The target is a four-helix bundle protein from candidate phyla bacteria, or possibly one domain of it: MRIKTFQDIYTWKKGYKLTLKIYEATKNFPKSEAFGLKSQLRRAAVSCISNIAEGFKRLGAKDSLHFYNYSQASLEEIKCQAMPARDLNYFDQPNWEAIEQLADEAGKTLHGWIKSQKYL

The starting design is a 69-residue minibinder: MSSSSLSSSNLSPEEQRKELKEFKKEIKEQEKKAIKLSDDPKEVKTLKSVFKAFVKIVDEALEEIDKAQ

In silico complex, binder last:
């Protein structure tokens, strides 16, 4: 009932692919960041996919949209925190480019999904 | 008016079922990768909970396809 099409499933696939890339790319961050940027990026990524899953569980469309909007906020947090990590050279260039691309794709997919839910 | 942005999936129920089963296997494989990359037991517990929630969502979607047939 809450998942009506295969495209709903693809929406949160993008989120967890980003999450896995963040875990991989932050693995070798300095120890000084263990409770800083490394922890913050990983927490924001998990929050994004957790809120998508919560939105799928909710019965009302407005309840679901509330959680999807929280996912967008977490995604913006990932983008905002990834920039200092890039500027401090904690990401190599391929990892930064992959994170940027995956975050953009997840954002566009989530935005499109939210929009389709408002105009049923 | 016949021109429109068309709806949802073009996949048959059988094709959707196959894709969901493959996705379920992918979720479990990627959970193992994420856990291997984590160096904190608290993170491992959180990752297991999140991936378990995704598996449950996929199982519910499979049930809905079976009921619609």
């Amino acid at each position: 009932m809450r998942i009506k099409t295969f495209q709903d499933i693809y929406t949160w696939k993008k989120g967890y692919k980003l999450t896995l890339k963040i875990y991989e790319a932050t693995k070798n961050f300095p120890k000084s960041e263990a409770f800083g940027l490394k922890s913050q990026l990983r927490r924001a990524a998990v929050s994004c996919i957790s809120n998508i899953a919560e939105g799928f569980k909710r019965l009302g469309a407005k309840d679901s949209l509330h959680f999807y909007n929280y996912s967008q906020a977490s995604l913006e947090e990932i983008k905002c925190q990834a920039m200092p990590a890039r500027d401090l050279n904690y990401f190599d260039q391929p990892n930064w480019e992959a994170i940027e691309q995956l975050a953009d794709e997840a954002g566009k997919t989530l935005h499109g999904w939210i929009k389709s839910q408002k105009y049923l | 008016m016949s021109s429109s942005s068309l709806s949802s999936s073009n996949l048959s129920p059988e094709e959707q079922r196959k894709e969901l089963k493959e996705f379920k296997k992918e979720i479990k494989e990627q959970e193992k990768k994420a856990i291997k990359l984590s160096d904190d037991p608290k993170e491992v517990k959180t990752l297991k909970s999140v991936f378990k929630a995704f598996v449950k969502i996929v199982d519910e979607a499979l049930e809905e396809i079976d009921k619609a047939q």

The site lies along the target's helices, where nonpolar and aromatic residues such as Phe6, Ile9, Trp12, Tyr16, Leu20, Tyr23 and Val46 sit among lysines and arginines. All structures and binding outcomes here are computed, and none has been measured. Each candidate is compared with the reference, the best design so far. At first this is the starting design, which has no reliable pose on the target.

Could E26I with L47Y cost the binder some of its grip?

Result: Yes, the predicted grip loosens. The edits remove a charge from helix 1 and enlarge a side chain in helix 2. Neither design docks convincingly, so contacts cannot explain the decline.

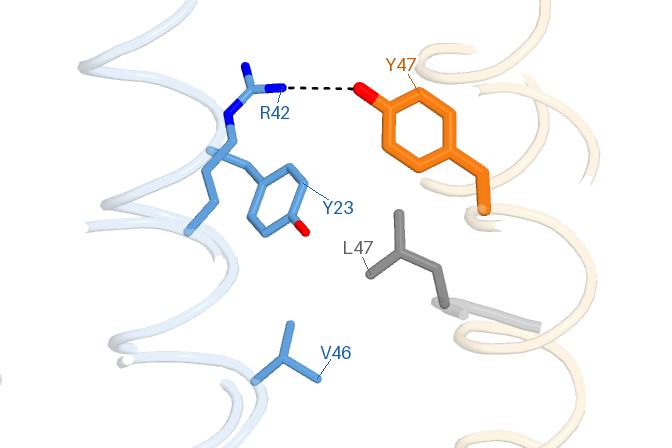
L47Y, with the old side chain gray, the new one orange, and target Tyr23, Arg42 and Val46 blue. Throughout, dashed lines are the polar contacts of just the one model drawn; the text counts only contacts that most of the models share.

Does Q16K reduce the binder's affinity?

Result: No, predicted affinity stays about the same. The new lysine in helix 1 rests against target Phe6, but that brings no clear advantage, and the edit is not kept.

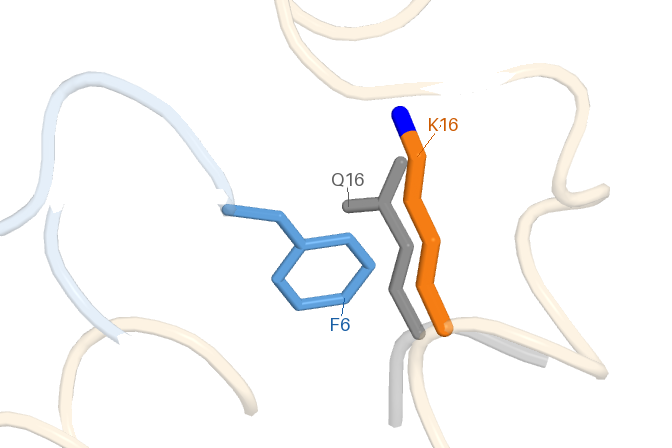
Q16K beside target Phe6.

Would L20T with I57T likely compromise the binder's hold?

Result: Yes, the modelled hold weakens. Each helix trades a hydrophobic side chain for a smaller, polar one. Lost nonpolar surface may matter, though there is no dependable pose to confirm it.

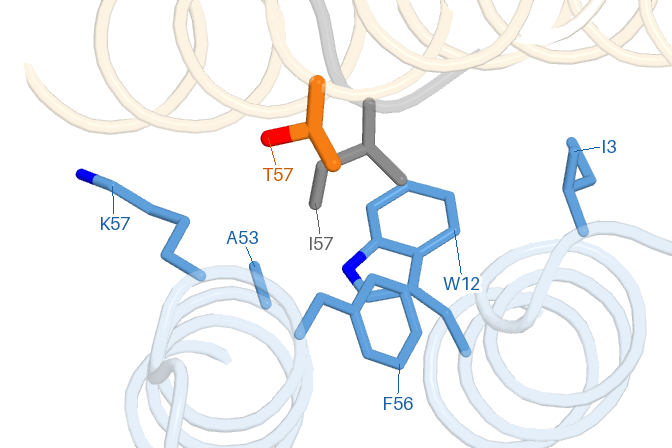
I57T with target Ile3, Trp12, Ala53, Phe56 and Lys57.

Would dropping E26R from the panel mean missing a better binder?

Result: No, predicted binding declines. Reversing this helix 1 charge may be unfavorable near a positively charged site, but the binder's placement is uncertain before and after.

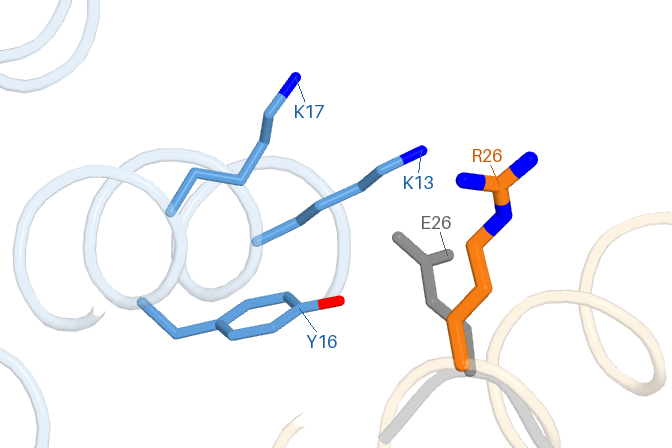
E26R with target Lys13, Tyr16 and Lys17.

Could S5D with I27A loosen the binder's grip?

Result: No, the predicted grip tightens, and this candidate becomes the reference. The binder now has a defined pose. Its loop residue Asp5 makes no lasting contact, while Ala27 in helix 1 grazes target Trp12 and Tyr16. Alanine may leave room for those rings, though neither edit is tested alone.

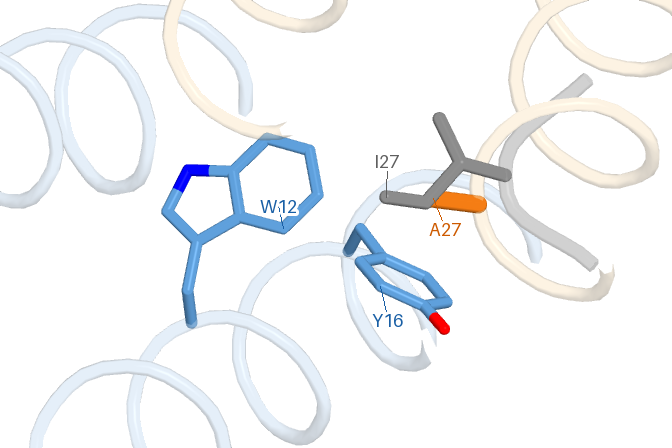
I27A with target Trp12 and Tyr16.

Does F23M with E26R lower affinity?

Result: Yes, predicted affinity falls sharply. In the reference's helix 1, Phe23 lies against target Ile9 and Lys13, while Glu26 forms a salt bridge with that lysine and touches target Tyr16. The candidate has no settled pose, perhaps because it both loses a ring and brings like charges together.

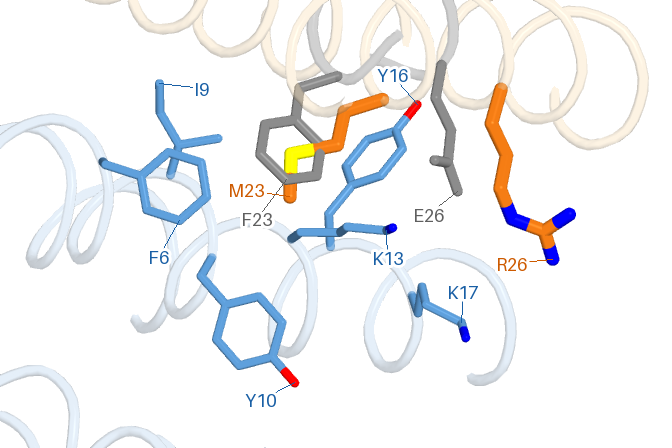
F23M and E26R with target Ile9, Lys13, Tyr16 and Lys17.

Would D39Y with F54Y likely weaken the hold?

Result: Yes, the expected hold is weaker. The reference's loop residue Asp39 pairs with target Lys38 and Arg42, and its helix 2 Phe54 meets target Ile9 and Trp12. Removing the charge or adding a hydroxyl at a nonpolar patch could each explain why the pose becomes uncertain.

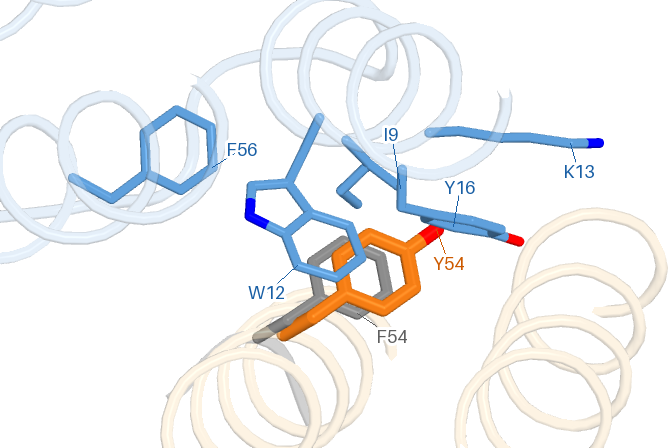
F54Y with target Ile9, Trp12, Tyr16 and Phe56.

Would leaving out Q16M with A27P mean overlooking a better binder?

Result: No, computed binding declines. In helix 1 of the reference, Gln16 touches target Phe6 and Ala27 brushes target Trp12 and Tyr16. The candidate cannot be placed reliably. Proline may distort the helix, although methionine's share is unknown.

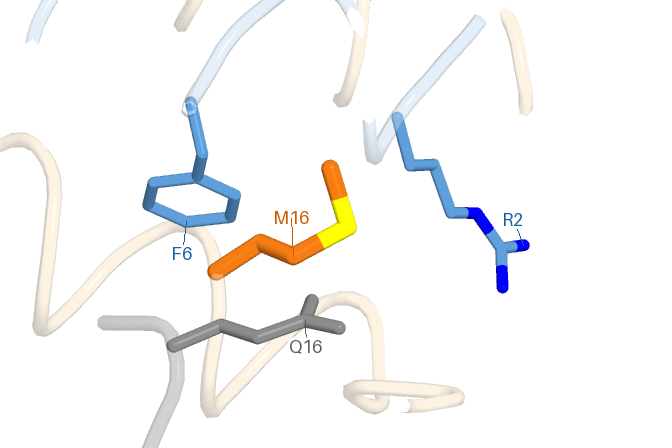
Q16M with target Arg2 and Phe6.

Could Q30T cost the binder some grip?

Result: No, the predicted grip tightens greatly, making this the new reference. Like glutamine, threonine in helix 1 sits against target Tyr16 and Leu20. Elsewhere, binder Phe23 gains contact with target Trp12 and Tyr16, binder Phe54 reaches target Ala53, and binder Phe51 leaves target Trp12. The shorter side chain plausibly lets the helices seat more snugly.

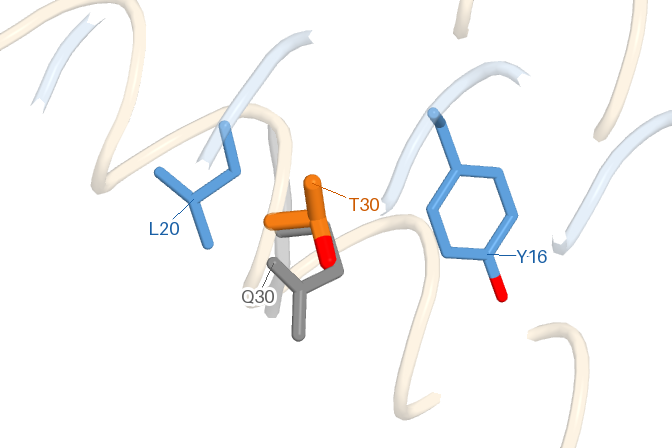
Q30T with target Tyr16 and Leu20.

Does K33I with S38F reduce affinity?

Result: Yes, modelled affinity drops steeply. Beforehand, binder Lys33 in helix 1 leans on target Leu20, and binder Ser38 in the loop skims target Tyr23 and Arg42. Afterward, no clear pose emerges. A bulky ring may crowd the loop, or isoleucine may fit less well than flexible lysine.

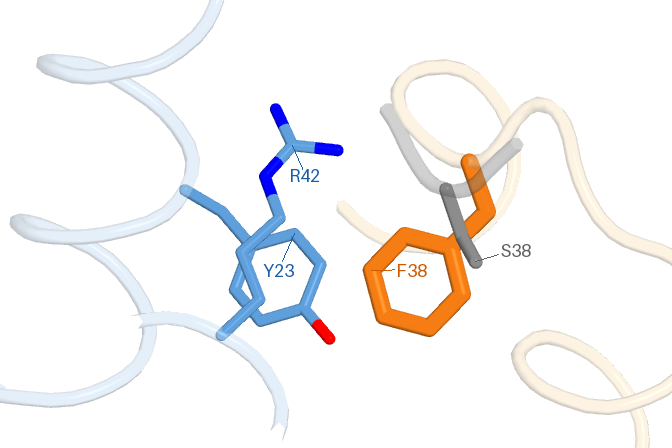
S38F with target Tyr23 and Arg42.

Would M1S likely compromise the hold?

Result: Unlikely; the predicted hold is about the same. Neither residue at the tip of the binder's opening loop engages the target steadily. Binder Leu6 loses contact with target Phe6 at no evident cost, and the reference stands.

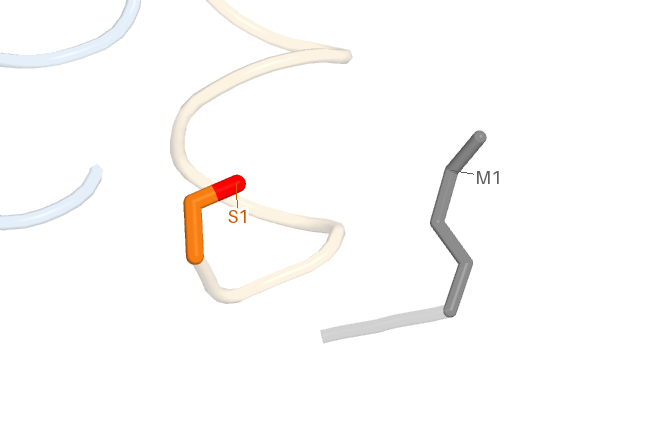
M1S, with the old binder laid onto the new pose and no target residue close enough to draw.

Would skipping S2D with S3L mean missing a better binder?

Result: No, predicted binding is similar, so neither edit is kept. In the binder's opening loop, position 2 stays free and position 3 stays against target Tyr10. Small shifts elsewhere may cancel out: for example, binder Phe54 gains target Tyr16 while binder Leu20 loses target Ile9.

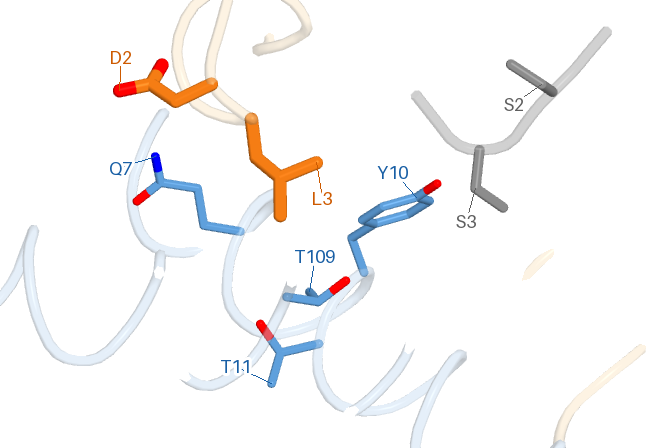
S3L and S2D, with the old binder laid onto the new pose, near target Gln7, Tyr10, Thr11 and Thr109.

Could L6P with A34I loosen the grip?

Result: No, the computed grip tightens, and both edits enter the reference. In the binder's opening loop, proline gives up leucine's contact with target Phe6. In helix 1, alanine only grazes target Leu20 and Tyr23, whereas isoleucine nestles against both and target Thr19. Filling that space is a plausible cause, but the edits are not separated.

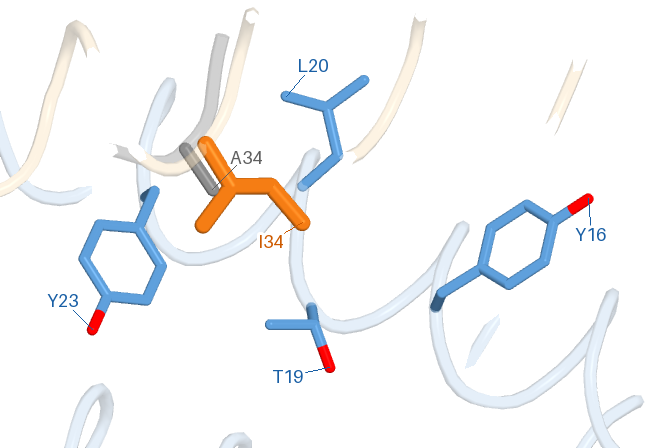
A34I with target Tyr16, Thr19, Leu20 and Tyr23.

Does I34W with V58Y lower affinity?

Result: Yes, predicted affinity is far lower. The reference's Ile34 fits against target Thr19, Leu20 and Tyr23, and its Val58 in helix 2 meets target Ile9. With large rings at both positions the pose is unresolved, suggesting that one or both overfill the space.

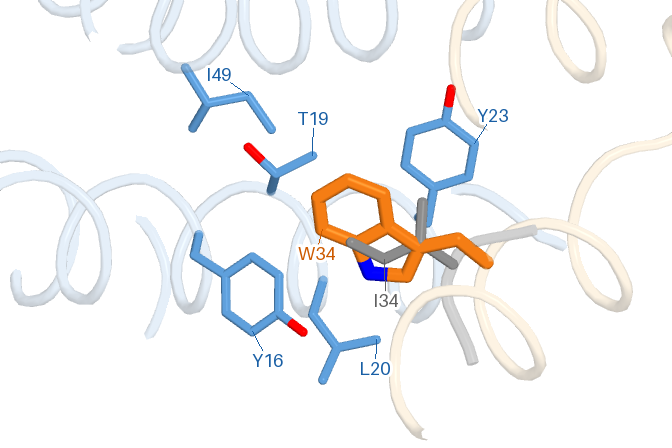
I34W with target Thr19, Leu20, Tyr23 and Ile49.

Would E26S likely weaken the hold?

Result: Unlikely; the modelled hold hardly changes, and the reference stays. This helix 1 position exchanges salt bridges to target Lys13 and Lys17 for a hydrogen bond to target Tyr16. The new bond may compensate, or the bridges may be worth little in water.

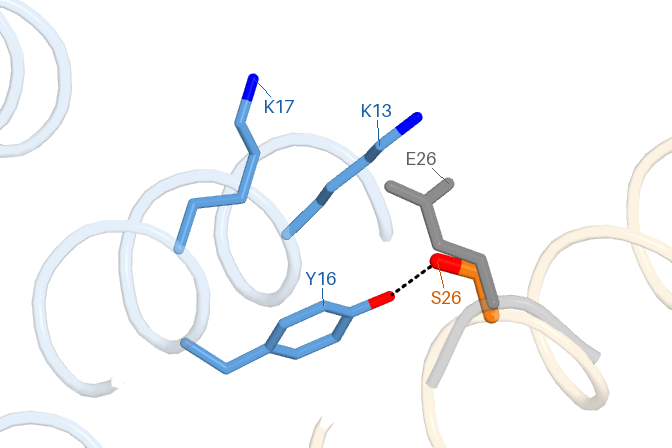
E26S with target Lys13, Tyr16 and Lys17.

Would dropping F51L mean passing over a better binder?

Result: No, predicted binding weakens. In helix 2, phenylalanine's packing against target Tyr16 gives way to a backbone hydrogen bond with that residue. Binder Val50 gains target Ala53, but binder Asp39 loses its salt bridge to target Arg42. The lost ring and bridge may outweigh the gains.

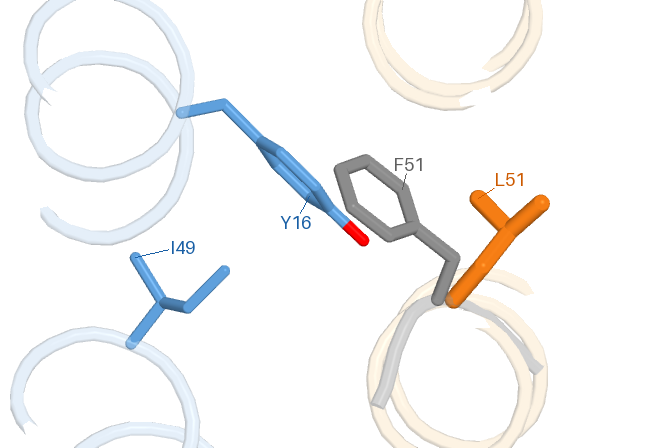
F51L with target Tyr16 and Ile49.

Could E43D cost the binder some grip?

Result: No, the predicted grip stays much as before, and the edit is left out. Glutamate in helix 2 hydrogen-bonds to target Tyr23, while the shorter aspartate only brushes target Tyr23 and Val46. That bond appears dispensable.

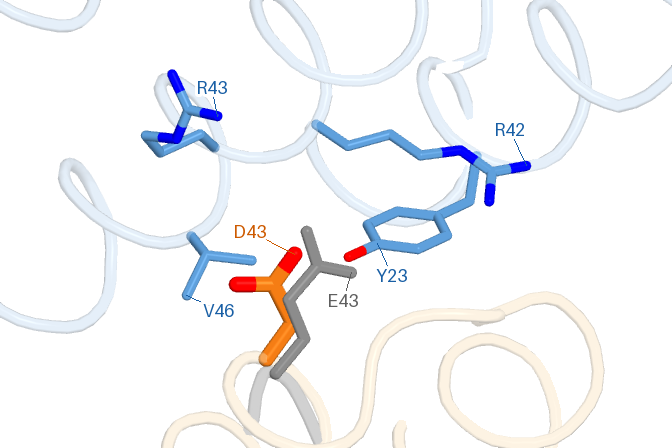
E43D with target Tyr23, Arg42, Arg43 and Val46.

Does F23L with I57V reduce affinity?

Result: No, computed affinity is about level, and the reference is unchanged. In helix 1, binder Leu23 keeps target Ile9 and Lys13 but swaps Tyr16 for Tyr10. In helix 2, binder Val57 keeps target Phe56 and adds Ile9. Binder Glu19 gains a hydrogen bond to target Tyr10, while binder Leu20 loses target Ile9. Smaller nonpolar residues seem able to repack here.

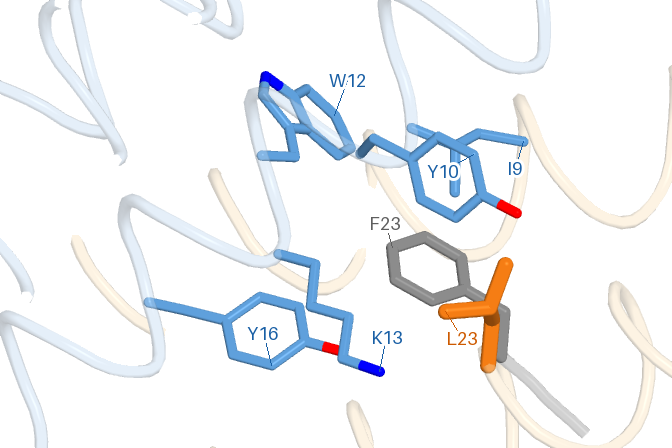
F23L with target Ile9, Tyr10, Lys13 and Tyr16.

Would T30W likely compromise the hold?

Result: Yes, the predicted hold weakens severely. Tryptophan in helix 1 retains threonine's contacts with target Tyr16 and Leu20 and adds target Lys13 and Lys17, so contacts alone do not explain the loss. Its bulk may prop the helices apart, which would fit threonine also outperforming the longer glutamine.

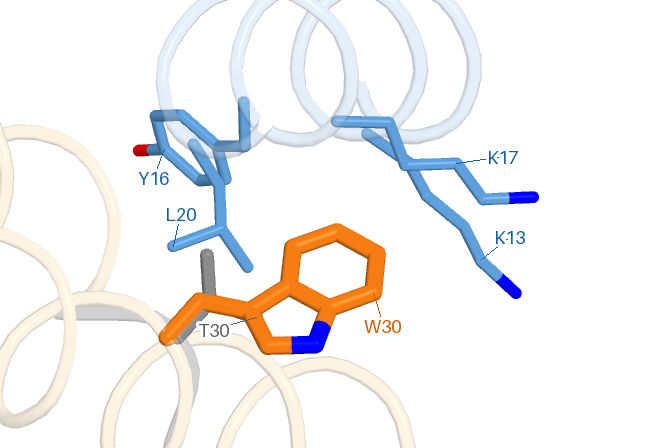
T30W with target Lys13, Tyr16, Lys17 and Leu20.

Which design is best overall?

The last reference carries S5D, L6P, I27A, Q30T and A34I. It has a confidently modelled interface and is predicted to bind far better than the start: MSSSDPSSSNLSPEEQRKELKEFKKEAKETEKKIIKLSDDPKEVKTLKSVFKAFVKIVDEALEEIDKAQ

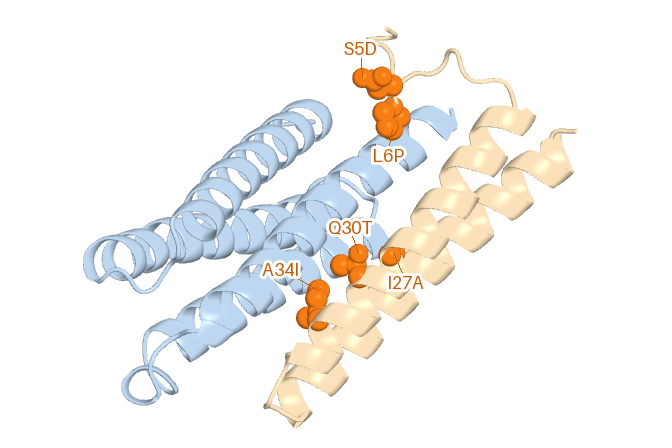
The final complex, with the target pale blue, the binder pale orange and side chains that differ from the start as orange spheres.

What does this target want from a binder?

The predictions favor carefully sized side chains where helix 1 crosses target Tyr16, Leu20 and Tyr23. Compact threonine at binder position 30 has the clearest support. Small alanine at 27 and medium-sized, nonpolar isoleucine at 34 are also favored, though each comes from a paired edit.

Around these, the models favor a hydrophobic face built from binder Leu20, Phe23, Phe51, Phe54, Ile57 and Val58. Position 51 prefers its ring to leucine, while 23 and 57 together tolerate smaller nonpolar residues. Acidic binder residues complement the target's positive charges: Asp39 appears worth keeping, whereas Glu26 can give way to serine.

The predictions disfavor arginine at binder position 26 and tryptophan at 30. Less certainly, because the edits come in pairs, they also disfavor proline at 27, threonine at 20 and 57, tyrosine at 54, and large rings at 34, 38, 39, 47 and 58.